# Designing a minibinder against peptide methionine sulfoxide reductase MsrB

Target sequence: MDKLEKSLDVWRELLSDERFRICRLGGTERAFSGEYYATSVPGVYHCACCDAPLFDSDAKYDAGCGWPSYFQPVAASALTSRDDYSHGMHRIEVLCARCDAHLGHVFPDGPPPTGLRYCINSASLRLKPRDEG

Starting binder: DPIREIILESDDKKLEIYFNKKTKIVTFDLYDKDDEEAKDAISFDIPPKELLELANLEEDASDEEYERRIRELGKRILEAAQ

Predicted complex (target, then binder):
């Protein structure tokens, strides 16, 4: 996979203030405030920064947590992860494998088949609707 | 409506808590009161298993007991943030 690198100054020019704060600086959107926490439109969710495909709507489910939730990415290679010890918690951060955009976190409390919950900021995503008919 | 909203405040901070009665996931938004758009909010959720330990809950507790314990946990979070 080809890595995409840009300076923070370039990202600031390319992204809205909210997307920059979340994707590049590691912020989190407020619960229930984002575009996609309740969306059911079929399609593929792409990285808001680099446009890489990240999640298919077929893996999206309602976790009731205030952020869009998925039980798996489009491919294992779409994401990277790392330990996150911020705020006195231990969580697993997930990032776009291509551009290192902060996406959110993964938890082991998800549904079958994976048992995983990818809890993702809407601001890190852009839905590309699928033409199903 | 499965989601119960609990709002706690200190002198300078606000903590919004969302408890989903079906999934037992709890969501927290912590921010300064003068941050009108919550631009610097600290937001996170707690999975059901971890909530039991952090809030001193039994798995089969009633929704009312969950809410009481979650409110107690929220008060501790808000106090620690000062």
């Amino acid at each position: 996979m080809d890595k995409l690198e840009k300076s923070l100054d370039v990202w600031r020019e390319l992204l809205s203030d909210e997307r920059f704060r979340i994707c590049r600086l590691g912020g989190t959107e407020r619960a229930f405030s984002g575009e996609y926490y309740a969306t059911s439109v079929p399609g593929v969710y792409h990285c808001a920064c680099c446009d890489a495909p990240l999640f298919d709507s077929d893996a999206k489910y309602d976790a009731g947590c205030g952020w869009p939730s998925y039980f798996q990415p489009v491919a294992a290679s779409a994401l990277t992860s790392r330990d996150d010890y911020s705020h006195g918690m231990h969580r697993i951060e997930v990032l776009c494998a291509r551009c290192d955009a902060h996406l959110g976190h993964v938890f082991p409390d998800g549904p079958p088949p994976t048992g995983l919950r990818y809890c993702i900021n809407s601001a890190s995503l852009r839905l590309k609707p699928r033409d199903e008919g | 409506d499965p989601i119960r909203e609990i709002i706690l405040e200190s002198d300078d901070k606000k903590l919004e808590i969302y408890f989903n009665k079906k999934t037992k996931i709890v969501t927290f938004d912590l921010y300064d009161k003068d941050d009108e758009e919550a631009k610097d909010a600290i937001s996170f959720d707690i999975p059901p298993k971890e909530l039991l330990e952090l809030a001193n809950l039994e798995e089969d507790a009633s929704d009312e007991e969950y809410e009481r314990r979650i409110r107690e946990l929220g008060k501790r979070i808000l106090e620690a943030a000062q």

All structures and effects of sequence changes described here come from prediction, not measurement.

## A to Q at position 38, F to E at position 44

This variant ranks lower than the starting design, which remains the baseline. Binder A38, in a loop, lay against target R30, and F44, on strand 4, against target M89. The variant has no reliable pose. A charge beside methionine may be unfavorable, but either change could be responsible.

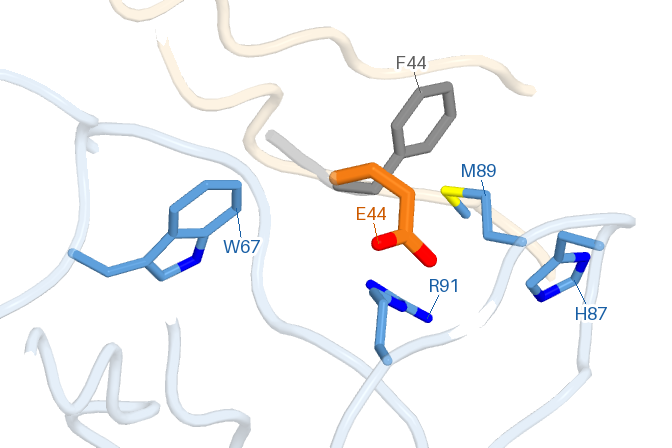
F to E at position 44, overlaid on the earlier pose near target W67, H87, M89 and R91, with the old side chain gray, the new orange and the target blue. These views use one predicted model apiece and draw its polar contacts as dashes; the discussion ignores those that don't recur across predictions.

## F to V at position 44

The ranking is essentially unchanged, and the baseline stays. Valine still touches target M89, suggesting that a smaller nonpolar side chain suffices. Binder D29 gains a salt bridge to target R30 without evident benefit.

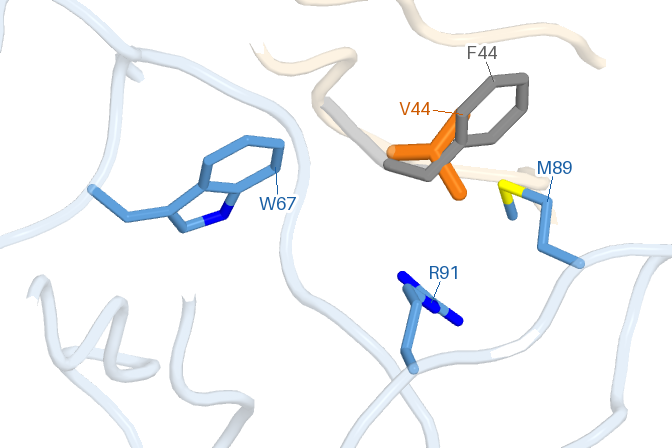
F to V at position 44, with target W67, M89 and R91.

## Y to E at position 18

Predicted binding is much weaker, and the change is dropped. Binder Y18, on strand 2, rested on target A31 and F32. With glutamate, the model finds no convincing pose, probably because a carboxylate is a poor substitute for a ring on this nonpolar patch.

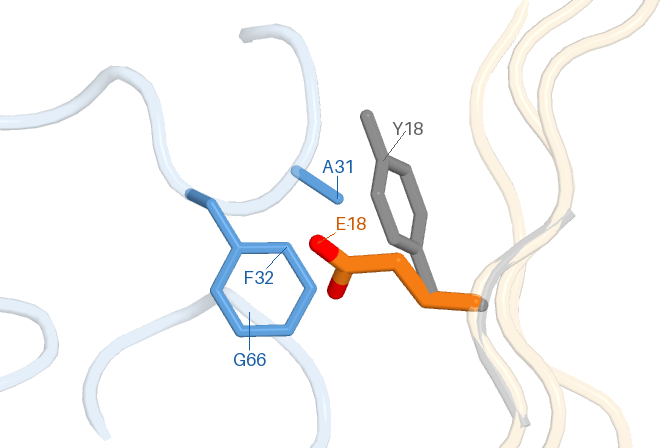
Y to E at position 18, overlaid on the earlier pose near target A31, F32 and G66.

## D to N at position 29, S to P at position 43

The pair ranks lower and is set aside, its pose uncertain. Binder D29, on strand 3, touched target R30 and hydrogen-bonded to the backbone of A31. Binder S43, on strand 4, met target T28 and W67. Proline lacks a backbone NH and often disrupts strands, making it a plausible but unproven cause.

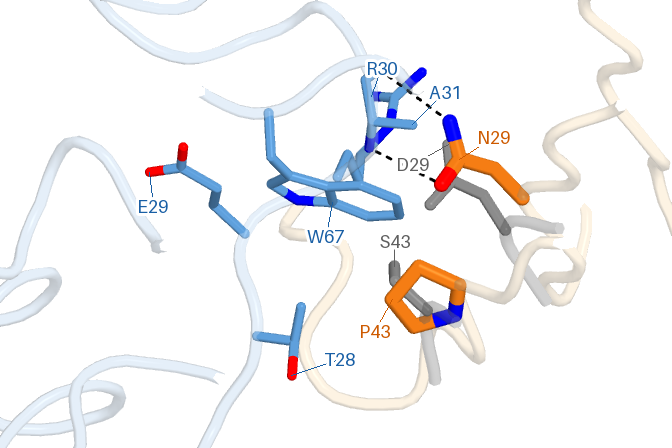
S to P at position 43 and D to N at position 29, with target T28, E29, R30, A31 and W67.

## I to T at position 42, D to N at position 45

Predicted binding is stronger, and this variant becomes the baseline. Both positions lie on strand 4. T42 keeps isoleucine's contact with target H87. N45 stays against target W67 and F107, exchanging a salt bridge to R117 for a hydrogen bond. A neutral amide may cost less to bury beside these rings, though neither change is tested alone.

Elsewhere, binder D29 gains a salt bridge to target R30, while binder N20 loses its bond to target G64 and binder T27 its contact with target A31.

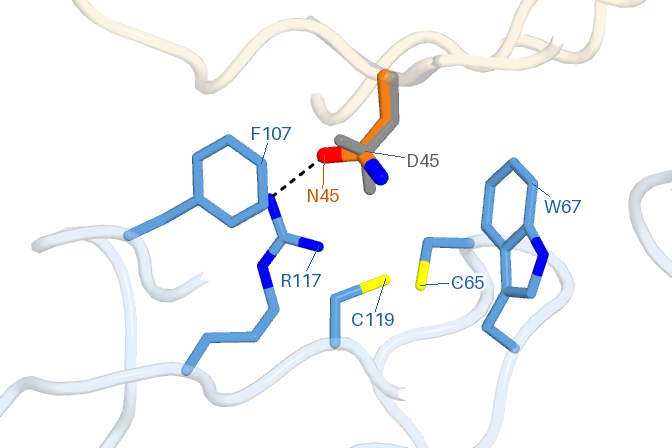
D to N at position 45, with target C65, W67, F107, R117 and C119.

## D to N at position 29, A to L at position 55

The variant ranks higher, and both changes carry forward. N29 gives up the salt bridge to target R30 but still touches R30 and A31 and bonds to the A31 backbone. Binder T27 now also reaches target F32. Position 55, in helix 1, has no lasting target contact with either residue, so any effect there is presumably indirect.

Credit cannot be divided, but the tolerance for N29 makes proline the likelier problem in the earlier pairing.

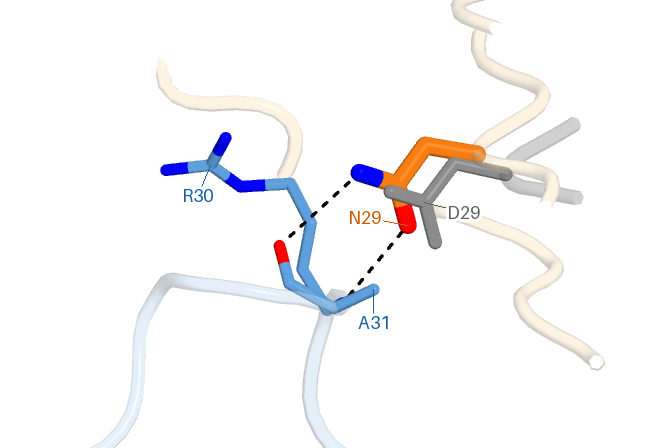
D to N at position 29, with target R30 and A31.

## I to F at position 25, F to K at position 44

Predicted binding weakens sharply, with no dependable pose, and neither change is kept. Binder I25, on strand 3, lay against target R117, where a ring may be too bulky. Lysine again puts a charge where F44 met target M89. Both charged replacements at 44 fare poorly, although each has a companion change.

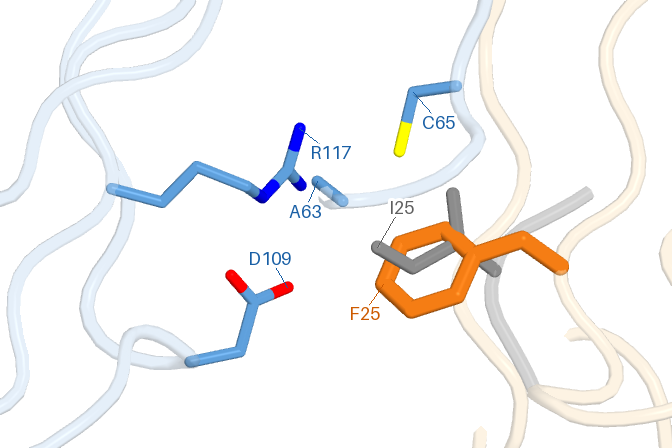
I to F at position 25, with target A63, C65, D109 and R117.

## E to I at position 16, A to G at position 38

This pair ranks about level with the baseline and is not adopted. Binder E16, on strand 2, only grazed target R30, and isoleucine makes no consistent contact. G38 brushes R30 more lightly than alanine did, and binder T27 loses target F32. These contacts appear dispensable.

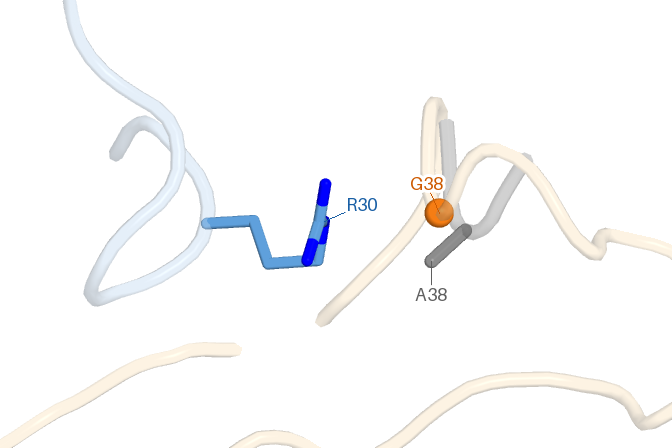
A to G at position 38, with target R30.

## Y to R at position 18, K to R at position 39

The variant ranks lower, so the baseline stands. R18 still lies against target F32, but binder I3 no longer does, suggesting that arginine supports this nonpolar cluster less well. In the binder loop, R39 loses lysine's faint contact with target R21, which may also matter. A new hydrogen bond from binder S43 to the target A31 backbone does not compensate.

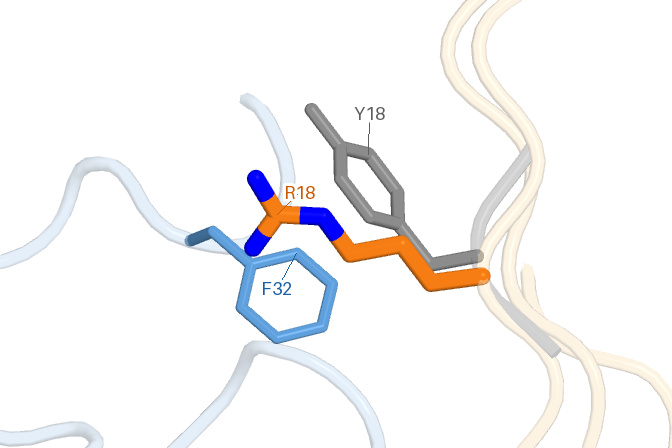
Y to R at position 18, with target F32.

## Y to R at position 18, P to L at position 47

Predicted binding is far weaker, and the pair is discarded. The contacts at stake are binder Y18 with target F32 and the loop residue P47 with target F107, and no trustworthy pose emerges. The drop exceeds that of the previous R18 variant, hinting that proline's compact, rigid ring matters too.

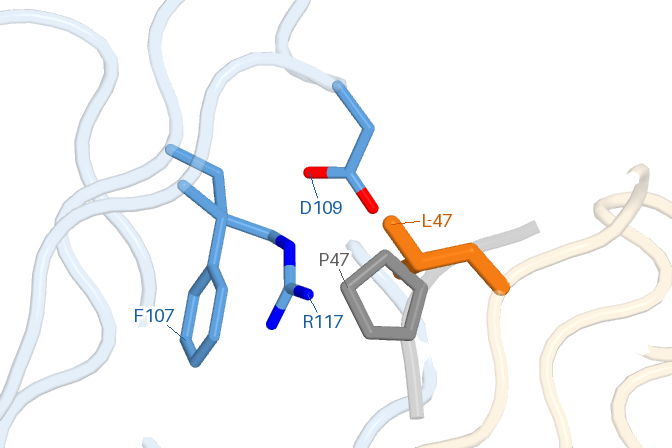
P to L at position 47, with target F107, D109 and R117.

## T to S at position 27

This single change ranks higher and sets a new baseline. Binder T27, on strand 3, touched target F32, C65 and W67. Serine keeps the W67 contact and the hydrogen bond to the C65 backbone, while binder I25 gains contact with C65. Removing a methyl group may let the strand settle more comfortably while preserving the hydroxyl.

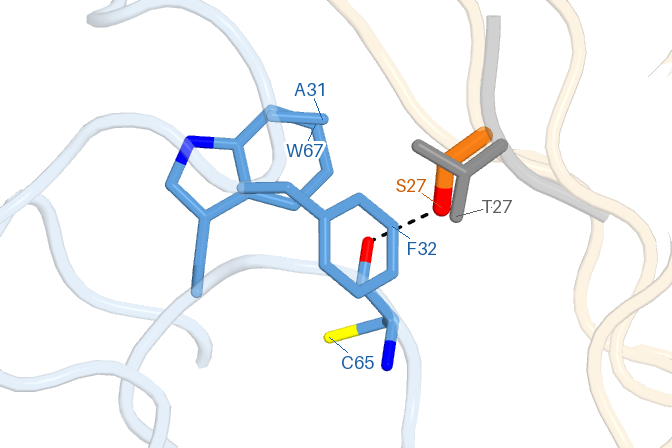
T to S at position 27, with target A31, F32, C65 and W67.

## T to R at position 23

Predicted binding hardly moves, and threonine stays. This binder loop residue only skimmed target A63, whereas arginine lies against Y61 and A63 and bonds to the D62 backbone. Binder I25 loses target C65, however, which may offset the additions.

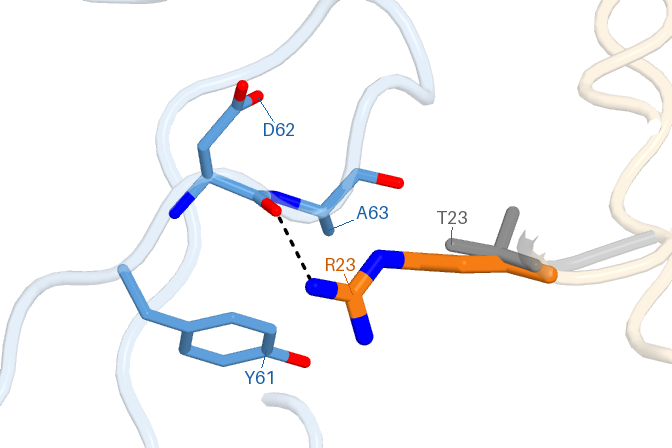
T to R at position 23, with target Y61, D62 and A63.

## Y to F at position 18, D to P at position 32

The ranking holds steady, as does the baseline. F18 meets target F32 as tyrosine did, though binder I25 loses target C65. Binder position 32, on strand 3, makes no persistent target contact before or after, and proline appears tolerated there.

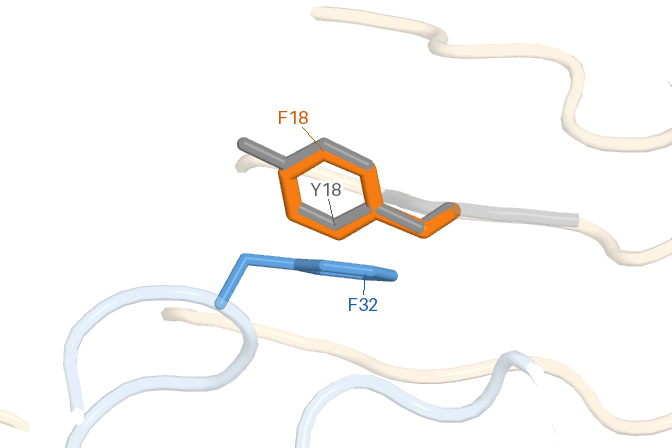
Y to F at position 18, with target F32.

## K to Y at position 39, P to Y at position 48

This variant ranks far lower and is not kept. Y39 preserves the hydrogen bond that the binder backbone makes to target R21. Binder P48, in helix 1, rested on target D109, and tyrosine loses that contact. Proline may also help shape the helix, but the changes are not separated, and one lost contact does not clearly explain so large a drop.

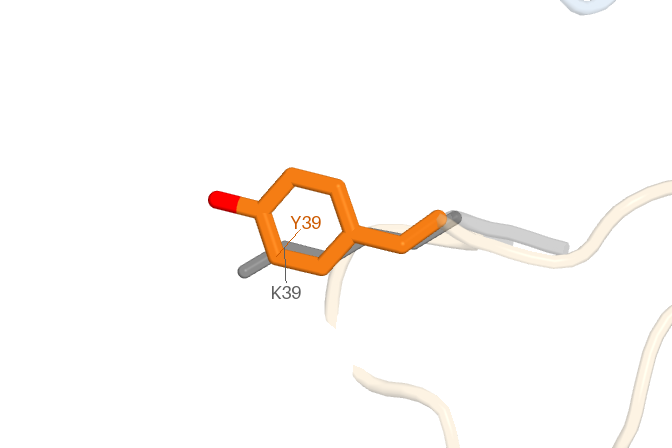
K to Y at position 39, with no target residue close enough to draw.

## N to V at position 45

Predicted binding falls steeply, so asparagine remains. Valine keeps the contact with target F107 but loses W67 and the hydrogen bond to R117. Binder I25 also loses target R117. Despite its aromatic neighbors, this position appears to need a hydrogen-bond acceptor, which aspartate and asparagine both supply.

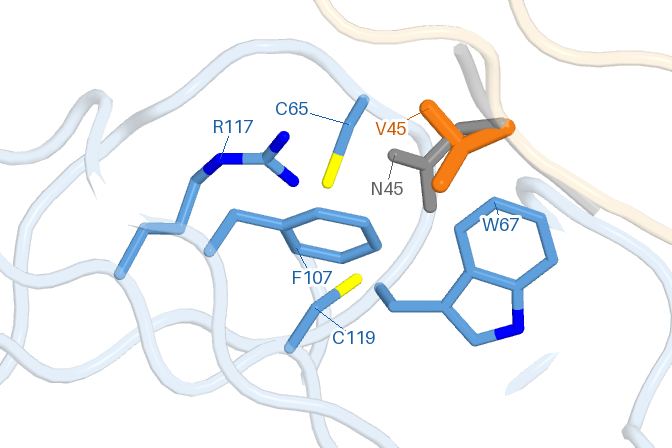
N to V at position 45, with target C65, W67, F107, R117 and C119.

## T to R at position 23, A to G at position 38

There is no appreciable shift in rank, and neither change is retained. R23 touches target A63 and bonds to the backbones of D62 and A63, and binder N20 gains a bond to the A63 backbone. Binder I25 again loses target C65. Position 38 only brushes target R30 with either residue. Extra bonds along this edge seem to add little.

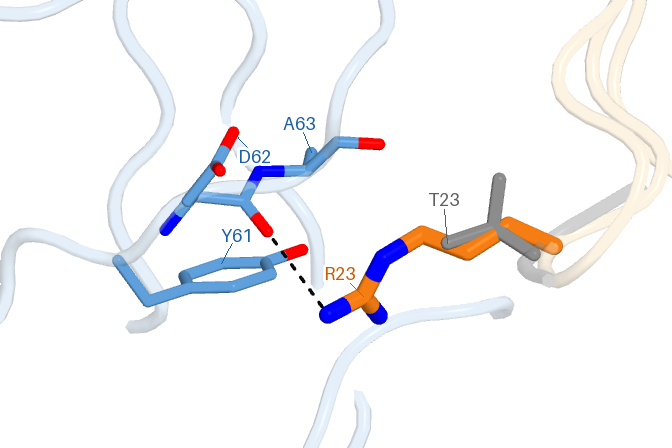
T to R at position 23, with target Y61, D62 and A63.

## D to S at position 34, E to A at position 79

Predicted binding is much the same, leaving the baseline in place. Neither binder position, 34 in a loop or 79 in helix 2, engages the target consistently before or after, which fits the indifference to losing these charges.

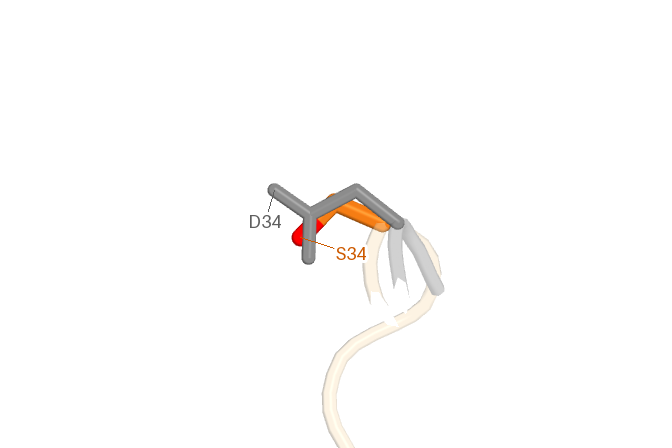
D to S at position 34, with no target residue close enough to draw.

## Y to F at position 18

On its own, this change ranks alongside the baseline, which keeps tyrosine. Both rings rest on target F32, so the hydroxyl appears unnecessary.

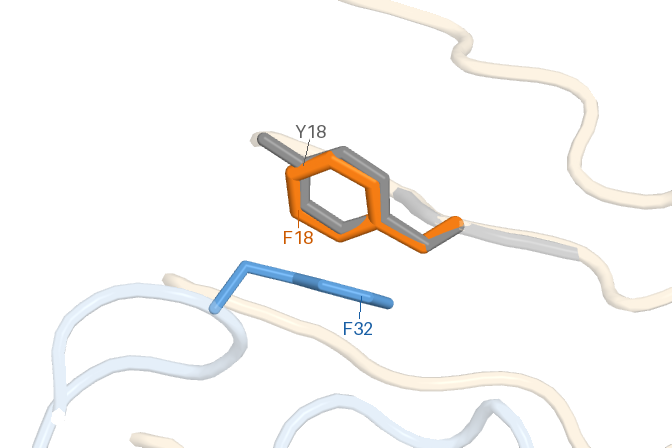
Y to F at position 18, with target F32.

## The final design and what MsrB favors

The best design carries S27, N29, T42, N45 and L55. It ranks far higher than the start, and its interface is predicted with confidence.

Final binder: DPIREIILESDDKKLEIYFNKKTKIVSFNLYDKDDEEAKDATSFNIPPKELLELLNLEEDASDEEYERRIRELGKRILEAAQ

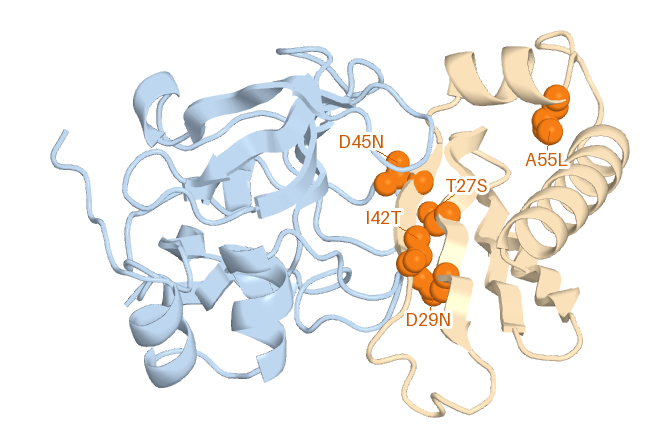
The final complex, with the target pale blue, the binder pale orange and side chains that differ from the start as orange spheres.

The predictions favor a binder sheet with small polar residues at the center of its contact face. Serine at 27 bonds to the target C65 backbone beside W67, and asparagine at 45 meets target W67 and F107 while bonding to R117. Binder N29 bonds to the target A31 backbone and seems not to need a salt bridge to R30.

Around these, the predictions favor an aromatic ring at 18, joining binder I3 on target F32, and a nonpolar residue at 44 against target M89. Binder I25, S43, P47 and P48 are best retained, though the evidence for each comes from paired changes.

The clearest things to avoid are glutamate at 18 and valine at 45. Arginine at 18, either charge at 44 and proline at 43 are also suspect. Added contacts from position 23, and the changes tried at 16, 32, 34 and 79, bring no predicted gain.